# Reading an antibody interface with a TRASH domain

The starting design is an antibody Fv whose VH and VL chains both rest against a TRASH domain-containing protein. All structures and binding effects described here come from computation, and none has been measured in a laboratory.

Target sequence: MFCRHSRHKHETETNDKTKDPVCGMVIDREKAVSKSEYMGKTYYFCSLDCKKTFDENPEKYLKKRSSASGHSCC

Starting design: VH: QVQLVQSGGGVVQPGRSLKLSCLASGYDIDDDPMNWVKQRPGRGLEWIGRILTPLNSSHYNQDFKDRFTISRDKSKNTLYLQMNSLRPEDTAVYYCARGDQADIYDWGQGTLVTVSS VL: DIQMTQSPSTLSASVGDRVTITCKASENVIDDVSWYQQKPGKAPKLLIYGANTLDTGVPSRFSGSGSGTDFTLTISSLQPDDFATYYCGQSYNVLRTFGQGTKVEVK

In silico complex, binder last:
């Protein structure tokens, strides 16, 4: 009973989408090919090549563009 | 100091091919995705596709995928658009553009292609 | 494909006017919307990315707002240099698409 609502967190979790930081492809977290943890955040990838590319230089792919806004890319 | 200098346009007959060039200076063409964008006279912008680096994968708008190919030559720091089986509706200005996943922020000056018999 | 629908298509305005251009996405694009300015014979120029972040060197009279499907470009006090065509574009998915454009012209 109690786990049903948390396990089946309604439509929001089943439709939770994220963007591969390397290629920009929108993916369902459940269908992601791989993931990496970087500075306390989990990033999901559409392919192993994207994961490898991210792992070699994570900061490059976490900045939207030269960080003019000062957004932390961790 | 980034510059994208385009060349290779002109007037061609329907059914022919043309290869556009985009010479980059001020950065390494392998550092960021490179895009091609089409603009018909008096019309809006239409994204053709991109080449994603360092992965060397390309992504295309389905309308162009069967006739247009994006490539690059690292030794010349140059992006190319190969256009085959040209049609009158391909008459347009073609822009090469540098961008990441969030935006397209450096644009070439544009190359006019006219497809006319 | 995500369609971007701009309105109006043409807008007549005077120097000093507040100009508002809207862009509606056919799907939720979160905040992955950019705005471009284009003058005749010139390449587009990026003004705003991430729905509301001004590109370097863009005058502060330009601002962007919105999230989800409804986005707005505002010019708080129109200047002579601002007569141009404006495009929105989405980068939410890999297939980038642009609005049809809004021509801002002298009244």

Binder residues are marked VH or VL and numbered sequentially along each chain, not by an antibody numbering scheme.

VH R50, L52 and Q101 gather around the target's V22–C23 loop, while VH P54 and L55 lean on helical target residues T53 and D49. VL Y92 and V94 cover the target strand bearing M25 and V26. Salt bridges join VL D32 to target K19 and VL D55 to target R65. This design is the current lead as the trials begin.

## Around CDR-H2

Problem: Trial 1 makes two CDR-H2 swaps, VH T53→Y and L55→S. How does predicted binding respond?

Solution: It is reduced. VH T53 only grazes target Y61 in the lead, while VH L55 rests against target D49. The variant cannot be placed reliably, so its contacts are unknown. A bulky tyrosine may crowd the site, or a small serine may leave it uncovered.

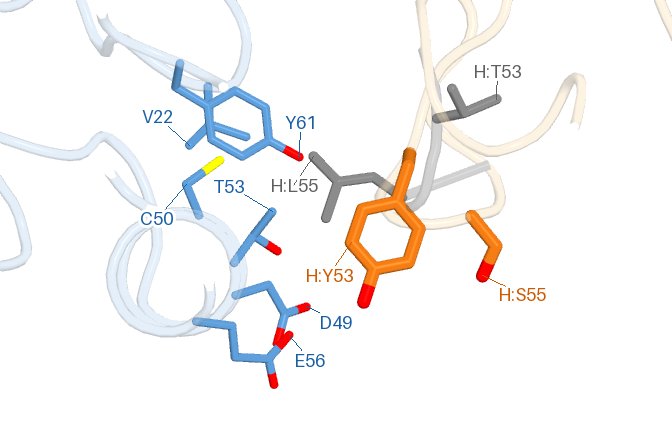
VH L55→S and T53→Y near target D49, T53 and Y61, with old side chains gray, new ones orange and target residues blue. Only one of the repeated predictions is pictured each time, with dashes for its possible hydrogen bonds; only those that persist from model to model count as bonds in the text.

Problem: Trial 2 pairs VH S58→T in CDR-H2 with VH Y105→F in CDR-H3. What follows?

Solution: Predicted binding is essentially unchanged, and the lead stays. Neither residue at VH 58 keeps contact with the target. VH F105 lies against target R65 as tyrosine does, suggesting that the ring can do without its hydroxyl.

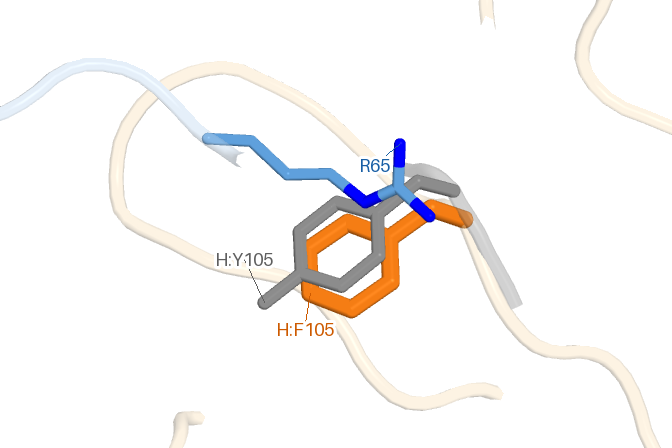
VH Y105→F beside target R65.

## CDR-H3 and the VL side

Problem: Trial 3 combines VH Q101→P in CDR-H3, VL I30→Y and D32→E in CDR-L1, and VL Y92→L in CDR-L3. What is the effect?

Solution: Predicted binding is reduced. In the lead, VH Q101 hydrogen-bonds to the backbone of target V22, which proline cannot do. VL D32 pairs with target K19, VL Y92 covers target V26, and VL I30 has no lasting contact. With no dependable model of the new complex, the swaps cannot be judged separately.

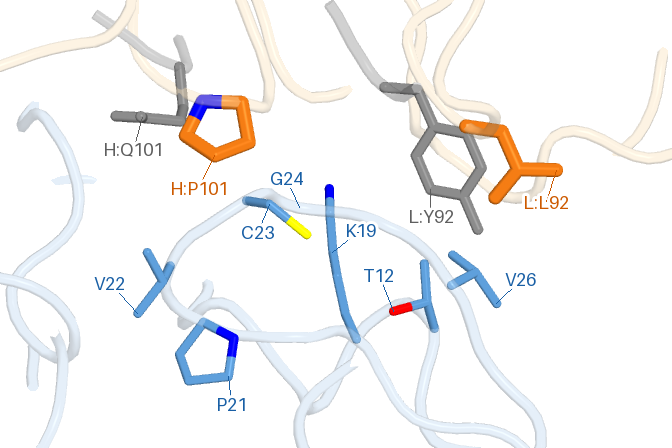
VH Q101→P and VL Y92→L with target K19, V22, G24 and V26.

Problem: What happens in trial 4, with VL D32→L in CDR-L1 and VL Y49→V in the framework?

Solution: The pair reduces predicted binding, and no clear pose emerges. Leucine cannot replace the salt bridge from VL D32 to target K19, and valine has less reach than the VL Y49 ring that meets target K64. Either loss could matter.

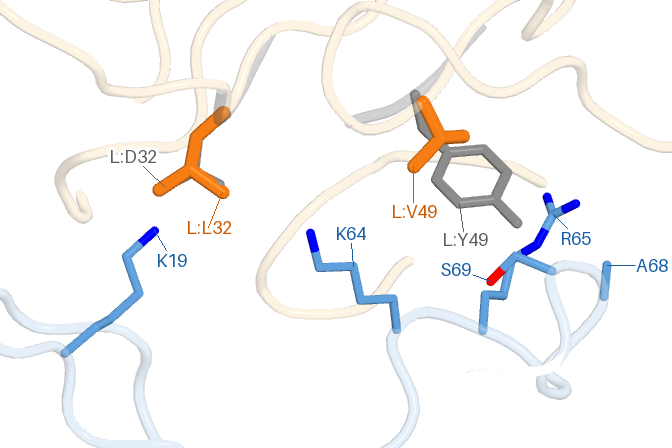
VL D32→L and Y49→V near target K19 and K64, with the designs superimposed.

Problem: Trial 5 makes VH Q101→K, D103→R and Y105→F in CDR-H3, plus VL N52→D in CDR-L2. How does it fare?

Solution: Predicted binding is reduced, and the variant's placement is uncertain. VH D103 lightly touches target R65 in the lead, so arginine there may bring like charges together. The swap at VH 101 also alters a contact with target V22, whereas VL N52 has no steady partner to lose.

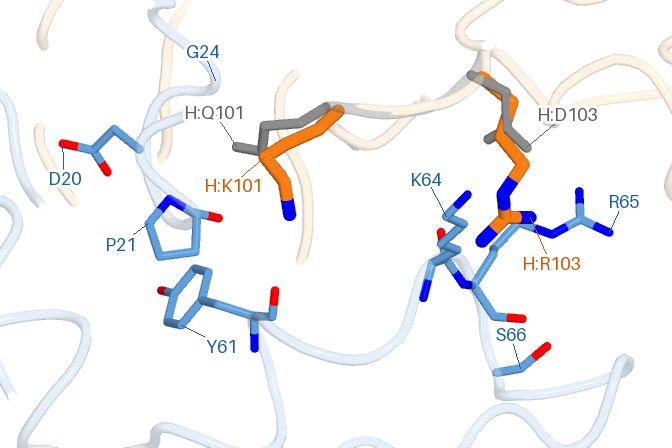
VH Q101→K and D103→R near target P21, Y61 and R65, with the designs superimposed.

Problem: Trial 6 combines VH P54→L in CDR-H2 with VH D100→N, Q101→D and Y105→F in CDR-H3. Which way does it go?

Solution: Predicted binding is reduced, without a trustworthy pose. VH P54 gives up its place against target T53, and VH 100 loses a negative charge near target K63, K64 and R65. Aspartate at VH 101 may also suit the target's backbone poorly, since it cannot donate a hydrogen bond as glutamine can.

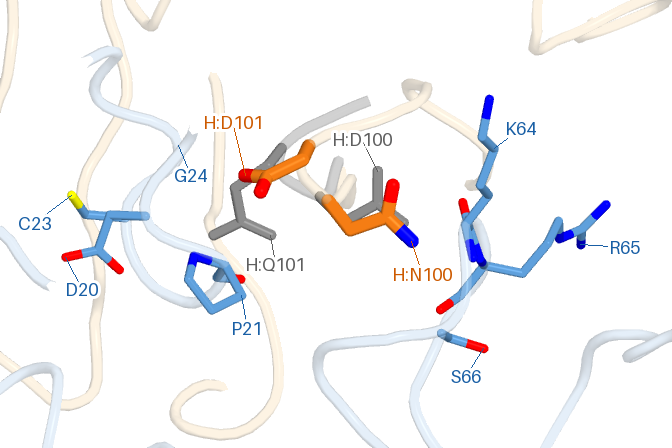
VH Q101→D and D100→N near target P21, G24, K64 and R65.

Problem: Trial 7 makes VH S57→M in CDR-H2 and VH Q101→K, D103→E and Y105→F in CDR-H3. What results?

Solution: Predicted binding is improved, and all four swaps enter the current lead. VH M57 reaches target C50, where serine has no steady contact. VH K101 trades glutamine's bond to target V22 for one to the backbone of target Y61, and lies along target P21 and G24. VH E103 now joins F105 against target R65.

Elsewhere, VL N93 engages target V26 and VH L55 moves from target D49 to T53. VH P54 loosens from target T53, and VL S91 loses its bond to target K19. No swap earns sole credit, but trial 5 shares VH K101 and F105, which suggests that the accompanying swaps, perhaps the charge at VH 103, make the difference.

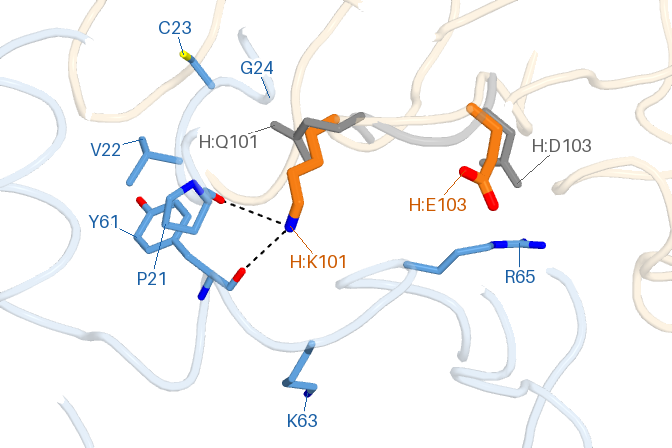
VH Q101→K and D103→E with target P21, G24, Y61 and R65, with the designs superimposed.

## CDR-L2, CDR-L3 and their VH neighbours

Problem: Trial 8 applies VH M57→S, VH A102→D, VL I30→Y and VL N93→L, spread over four loops. What is the outcome?

Solution: Predicted binding is reduced. The pose shifts, VH 57 leaves target C50, and VL 30 exchanges its hold on target T12 for a faint touch on T14. VL L93 lacks asparagine's hydrogen bond to the backbone of target V26, and VH K101 loses its bond to target Y61. Added contacts around target K19 and D49 apparently do not compensate.

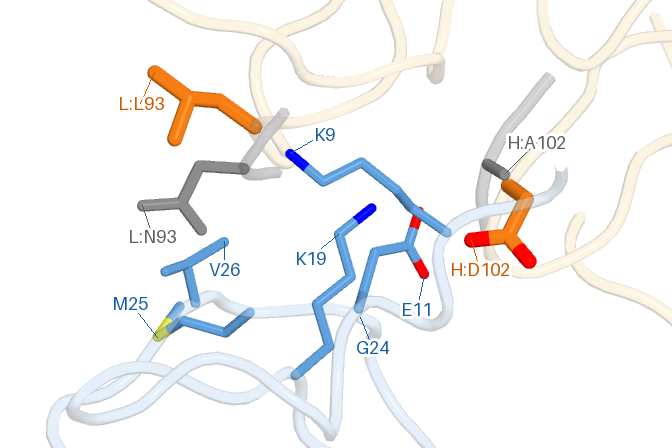
VL N93→L and VH A102→D near target K19, M25 and V26.

Problem: Trial 9 combines VH T53→A and A102→I with VL Y49→R in the framework and VL S91→L in CDR-L3. What changes?

Solution: Predicted binding is greatly reduced. These positions touch the target lightly at most, yet the binder shifts, breaking the salt bridge from VL D55 to target R65 and the hold of VL N93 on target V26. Arginine at VL 49, where tyrosine brushes target R65, may be repelled by that charge.

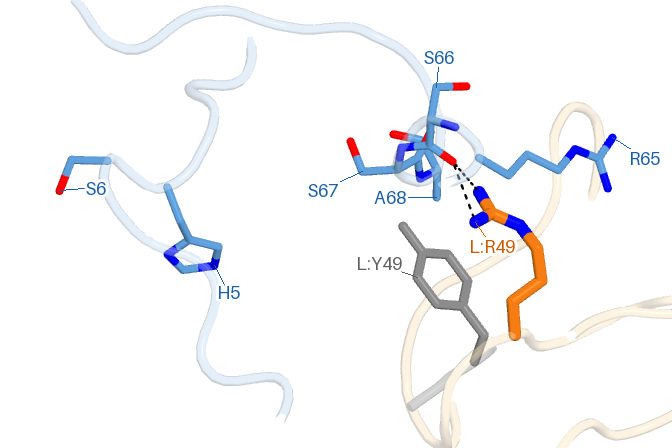
VL Y49→R near target R65, S66 and S67.

Problem: How does trial 10 fare, with VH L52→F in CDR-H2 and VL D55→W in CDR-L2?

Solution: Here predicted binding is sharply reduced, and the complex has no reliable arrangement. Tryptophan cannot keep the salt bridge from VL D55 to target R65. Phenylalanine may also be too large for the spot VH L52 fills against target C23.

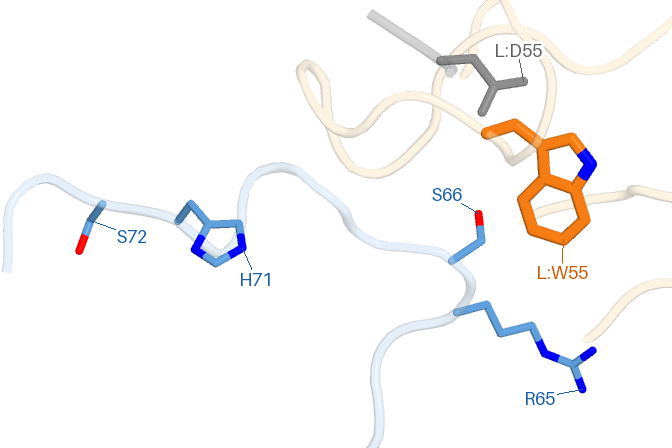
VL D55→W near target R65 and S66.

## Around the target's helices and charged flanks

Problem: Trial 11 makes VH D30→E in CDR-H1 and VH L55→D in CDR-H2. What do they do?

Solution: They reduce predicted binding by a large margin. VH L55 lies against target T53 in the lead, but aspartate puts a negative charge close to target D49, making repulsion a likely cause. VH 30 also loses its faint touch on target K60. VL N93 lets go of target V26, although VL S91 regains its bond to target K19.

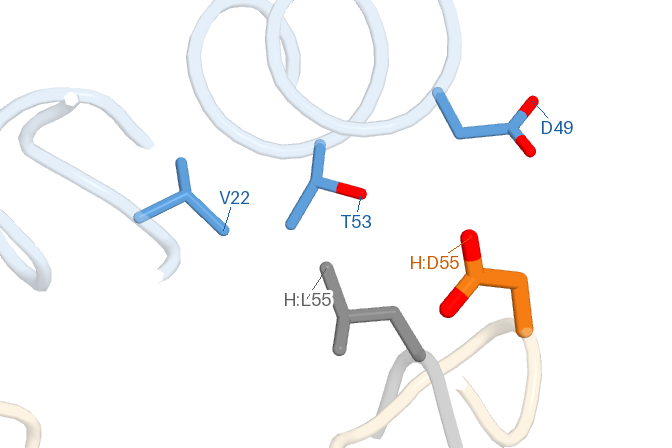
VH L55→D with target V22, D49 and T53.

Problem: Trial 12 brings together VH D31→E, R50→K and M57→I with VL D32→N. How do these mild-looking swaps fare?

Solution: Predicted binding is greatly reduced, and no pose can be trusted. In the lead, VH R50 bonds to the backbone of target C23, VH M57 meets target C50, and VH D31 skims target K60. VL D32 forms salt bridges with target K9 and K19, which neutral asparagine cannot. Similar side chains may still differ too much in reach, shape or charge.

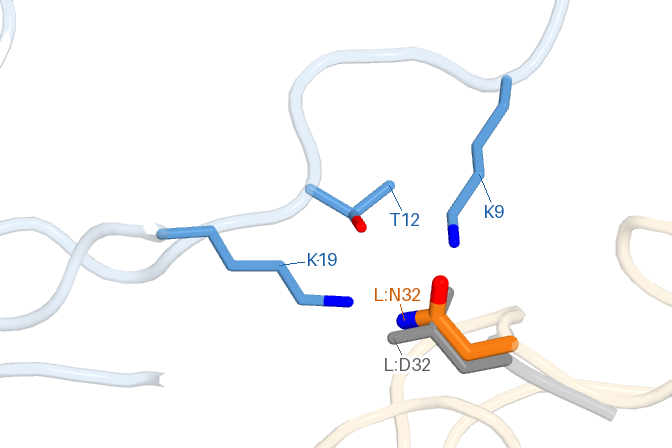
VL D32→N with target K9, T12 and K19, with the designs superimposed.

Problem: Trial 13 tests VH M57→I and K101→E with VL N52→D and L95→E. What happens?

Solution: The result is a large reduction in predicted binding, with the pose left unresolved. Glutamate cannot donate the hydrogen bond that VH K101 gives the backbone of target Y61, and branched isoleucine may not reach target C50 from VH 57. Neither VL position has a steady contact in the lead.

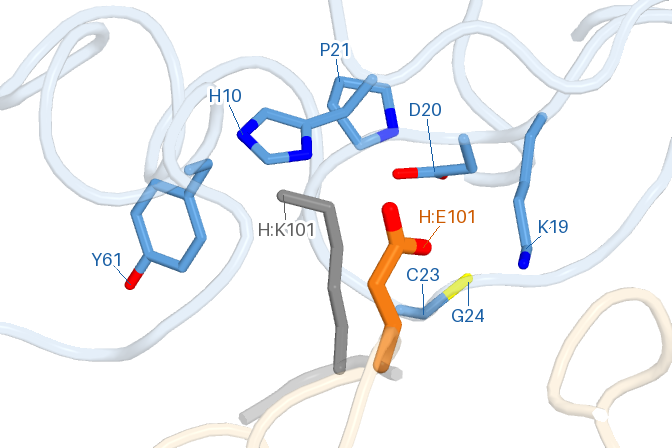
VH K101→E near target P21, G24 and Y61.

Problem: Trial 14 replaces two prolines, with VH P33→I in CDR-H1 and VH P54→I in CDR-H2. What is the effect?

Solution: Predicted binding is improved, and both swaps pass into the current lead. Their own contacts are too light to explain this: VH I33 just reaches target C23, and VH I54 adds target T53 to proline's faint contacts with K60 and Y61. Removing the prolines may instead let the loops settle differently. VH D31 gains a salt bridge with target K60, VH L52 meets target V22, and VH L55 returns from target T53 to D49.

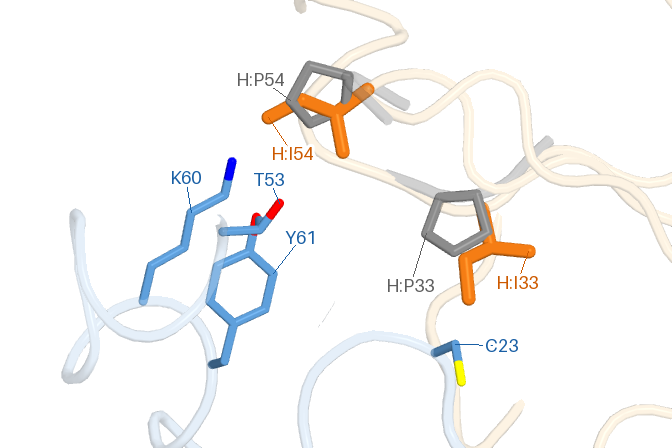
VH P54→I and P33→I with target C23, T53, K60 and Y61, with the designs superimposed.

Problem: Trial 15 combines VH I54→L with VL D31→K, D55→F and S91→R, one in each VL loop. How does it compare?

Solution: Predicted binding is heavily reduced. VL F55 rests on target S67 instead of pairing with R65, and VH E103 also loses a salt bridge to that arginine. The binder shifts, taking VH L55 off target D49 and C50. These losses seem to outweigh a new backbone bond from VL R91 to target K19, while contacts at VH 54 and VL 31 hardly change.

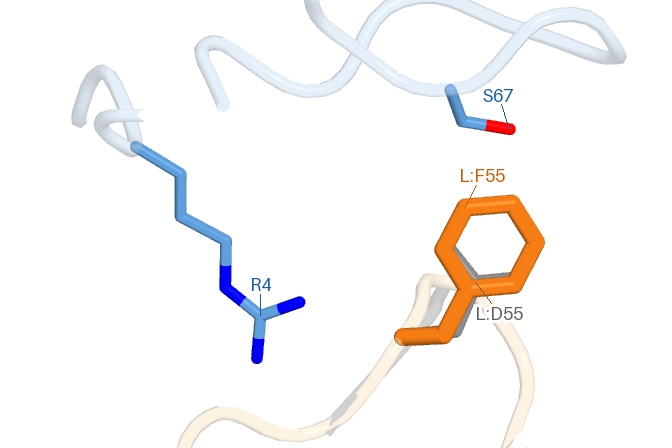
VL D55→F with target R4 and S67, with the designs superimposed.

Problem: Trial 16 makes VH K101→P together with VL I30→Y, N52→D and N93→L. What follows?

Solution: Predicted binding is reduced. VH P101 touches target C23 but lacks lysine's hydrogen bonds to the backbone of target P21 and Y61. VL Y30 leaves target T12, VL L93 only grazes target V26, and VL D52 finds no partner. A regained bond from VL S91 to target K19 appears not to make up the loss.

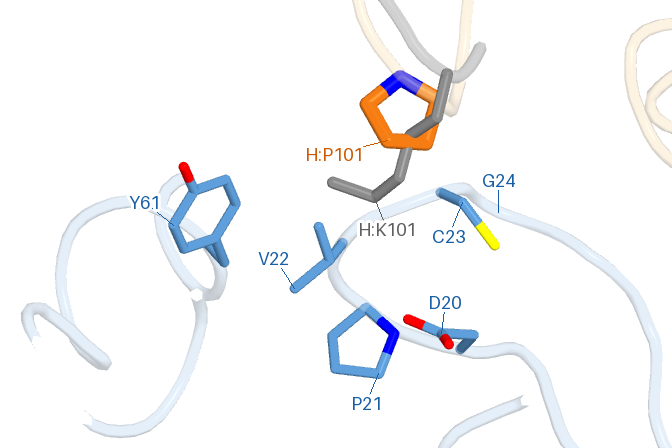
VH K101→P with target P21, C23, G24 and Y61.

## The whole interface

The best design comes from trial 14 and carries VH P33→I, P54→I, S57→M, Q101→K, D103→E and Y105→F, with VL unaltered. Its predicted binding is greatly improved over the start, and its modelled interface is moderately certain.

Final design: VH: QVQLVQSGGGVVQPGRSLKLSCLASGYDIDDDIMNWVKQRPGRGLEWIGRILTILNMSHYNQDFKDRFTISRDKSKNTLYLQMNSLRPEDTAVYYCARGDKAEIFDWGQGTLVTVSS VL: DIQMTQSPSTLSASVGDRVTITCKASENVIDDVSWYQQKPGKAPKLLIYGANTLDTGVPSRFSGSGSGTDFTLTISSLQPDDFATYYCGQSYNVLRTFGQGTKVEVK

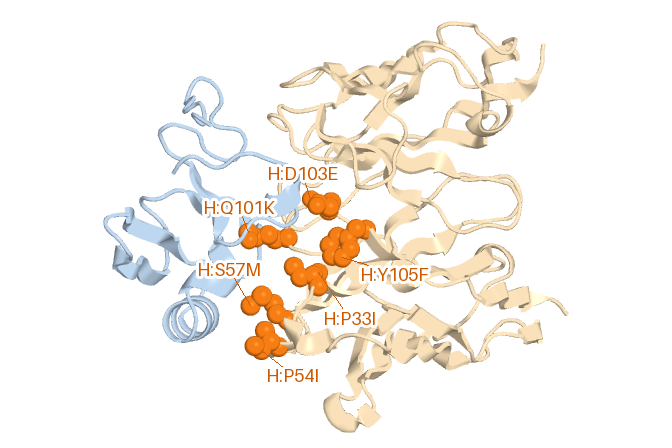
The final complex, with the target pale blue, the binder pale orange and side chains that differ from the start as orange spheres.

Because swaps come in groups, the evidence for any one position is indirect. The predictions favor acidic side chains facing the target's basic residues: VL D32 for target K19, VH D31 for target K60, and VL D55 and VH E103 for target R65. Tyrosine or phenylalanine at VH 105 can lie against that same arginine.

They also favor hydrogen-bond donors for the target's backbone, with VH R50 at target C23 and VH K101 at target P21 and Y61, along with polar VL N93 at target V26. Hydrophobic VH L52, L55 and M57 cover target V22, C23, D49 and C50, while VL Y92 and V94 cover target V26 and M25. Isoleucines at VH 33 and 54 are preferred, as a pair, to prolines.

The predictions argue against an acid at VH 55 near target D49, added positive charge near target R65, uncharged residues at VL 32 or 55, and proline or an acid at VH 101.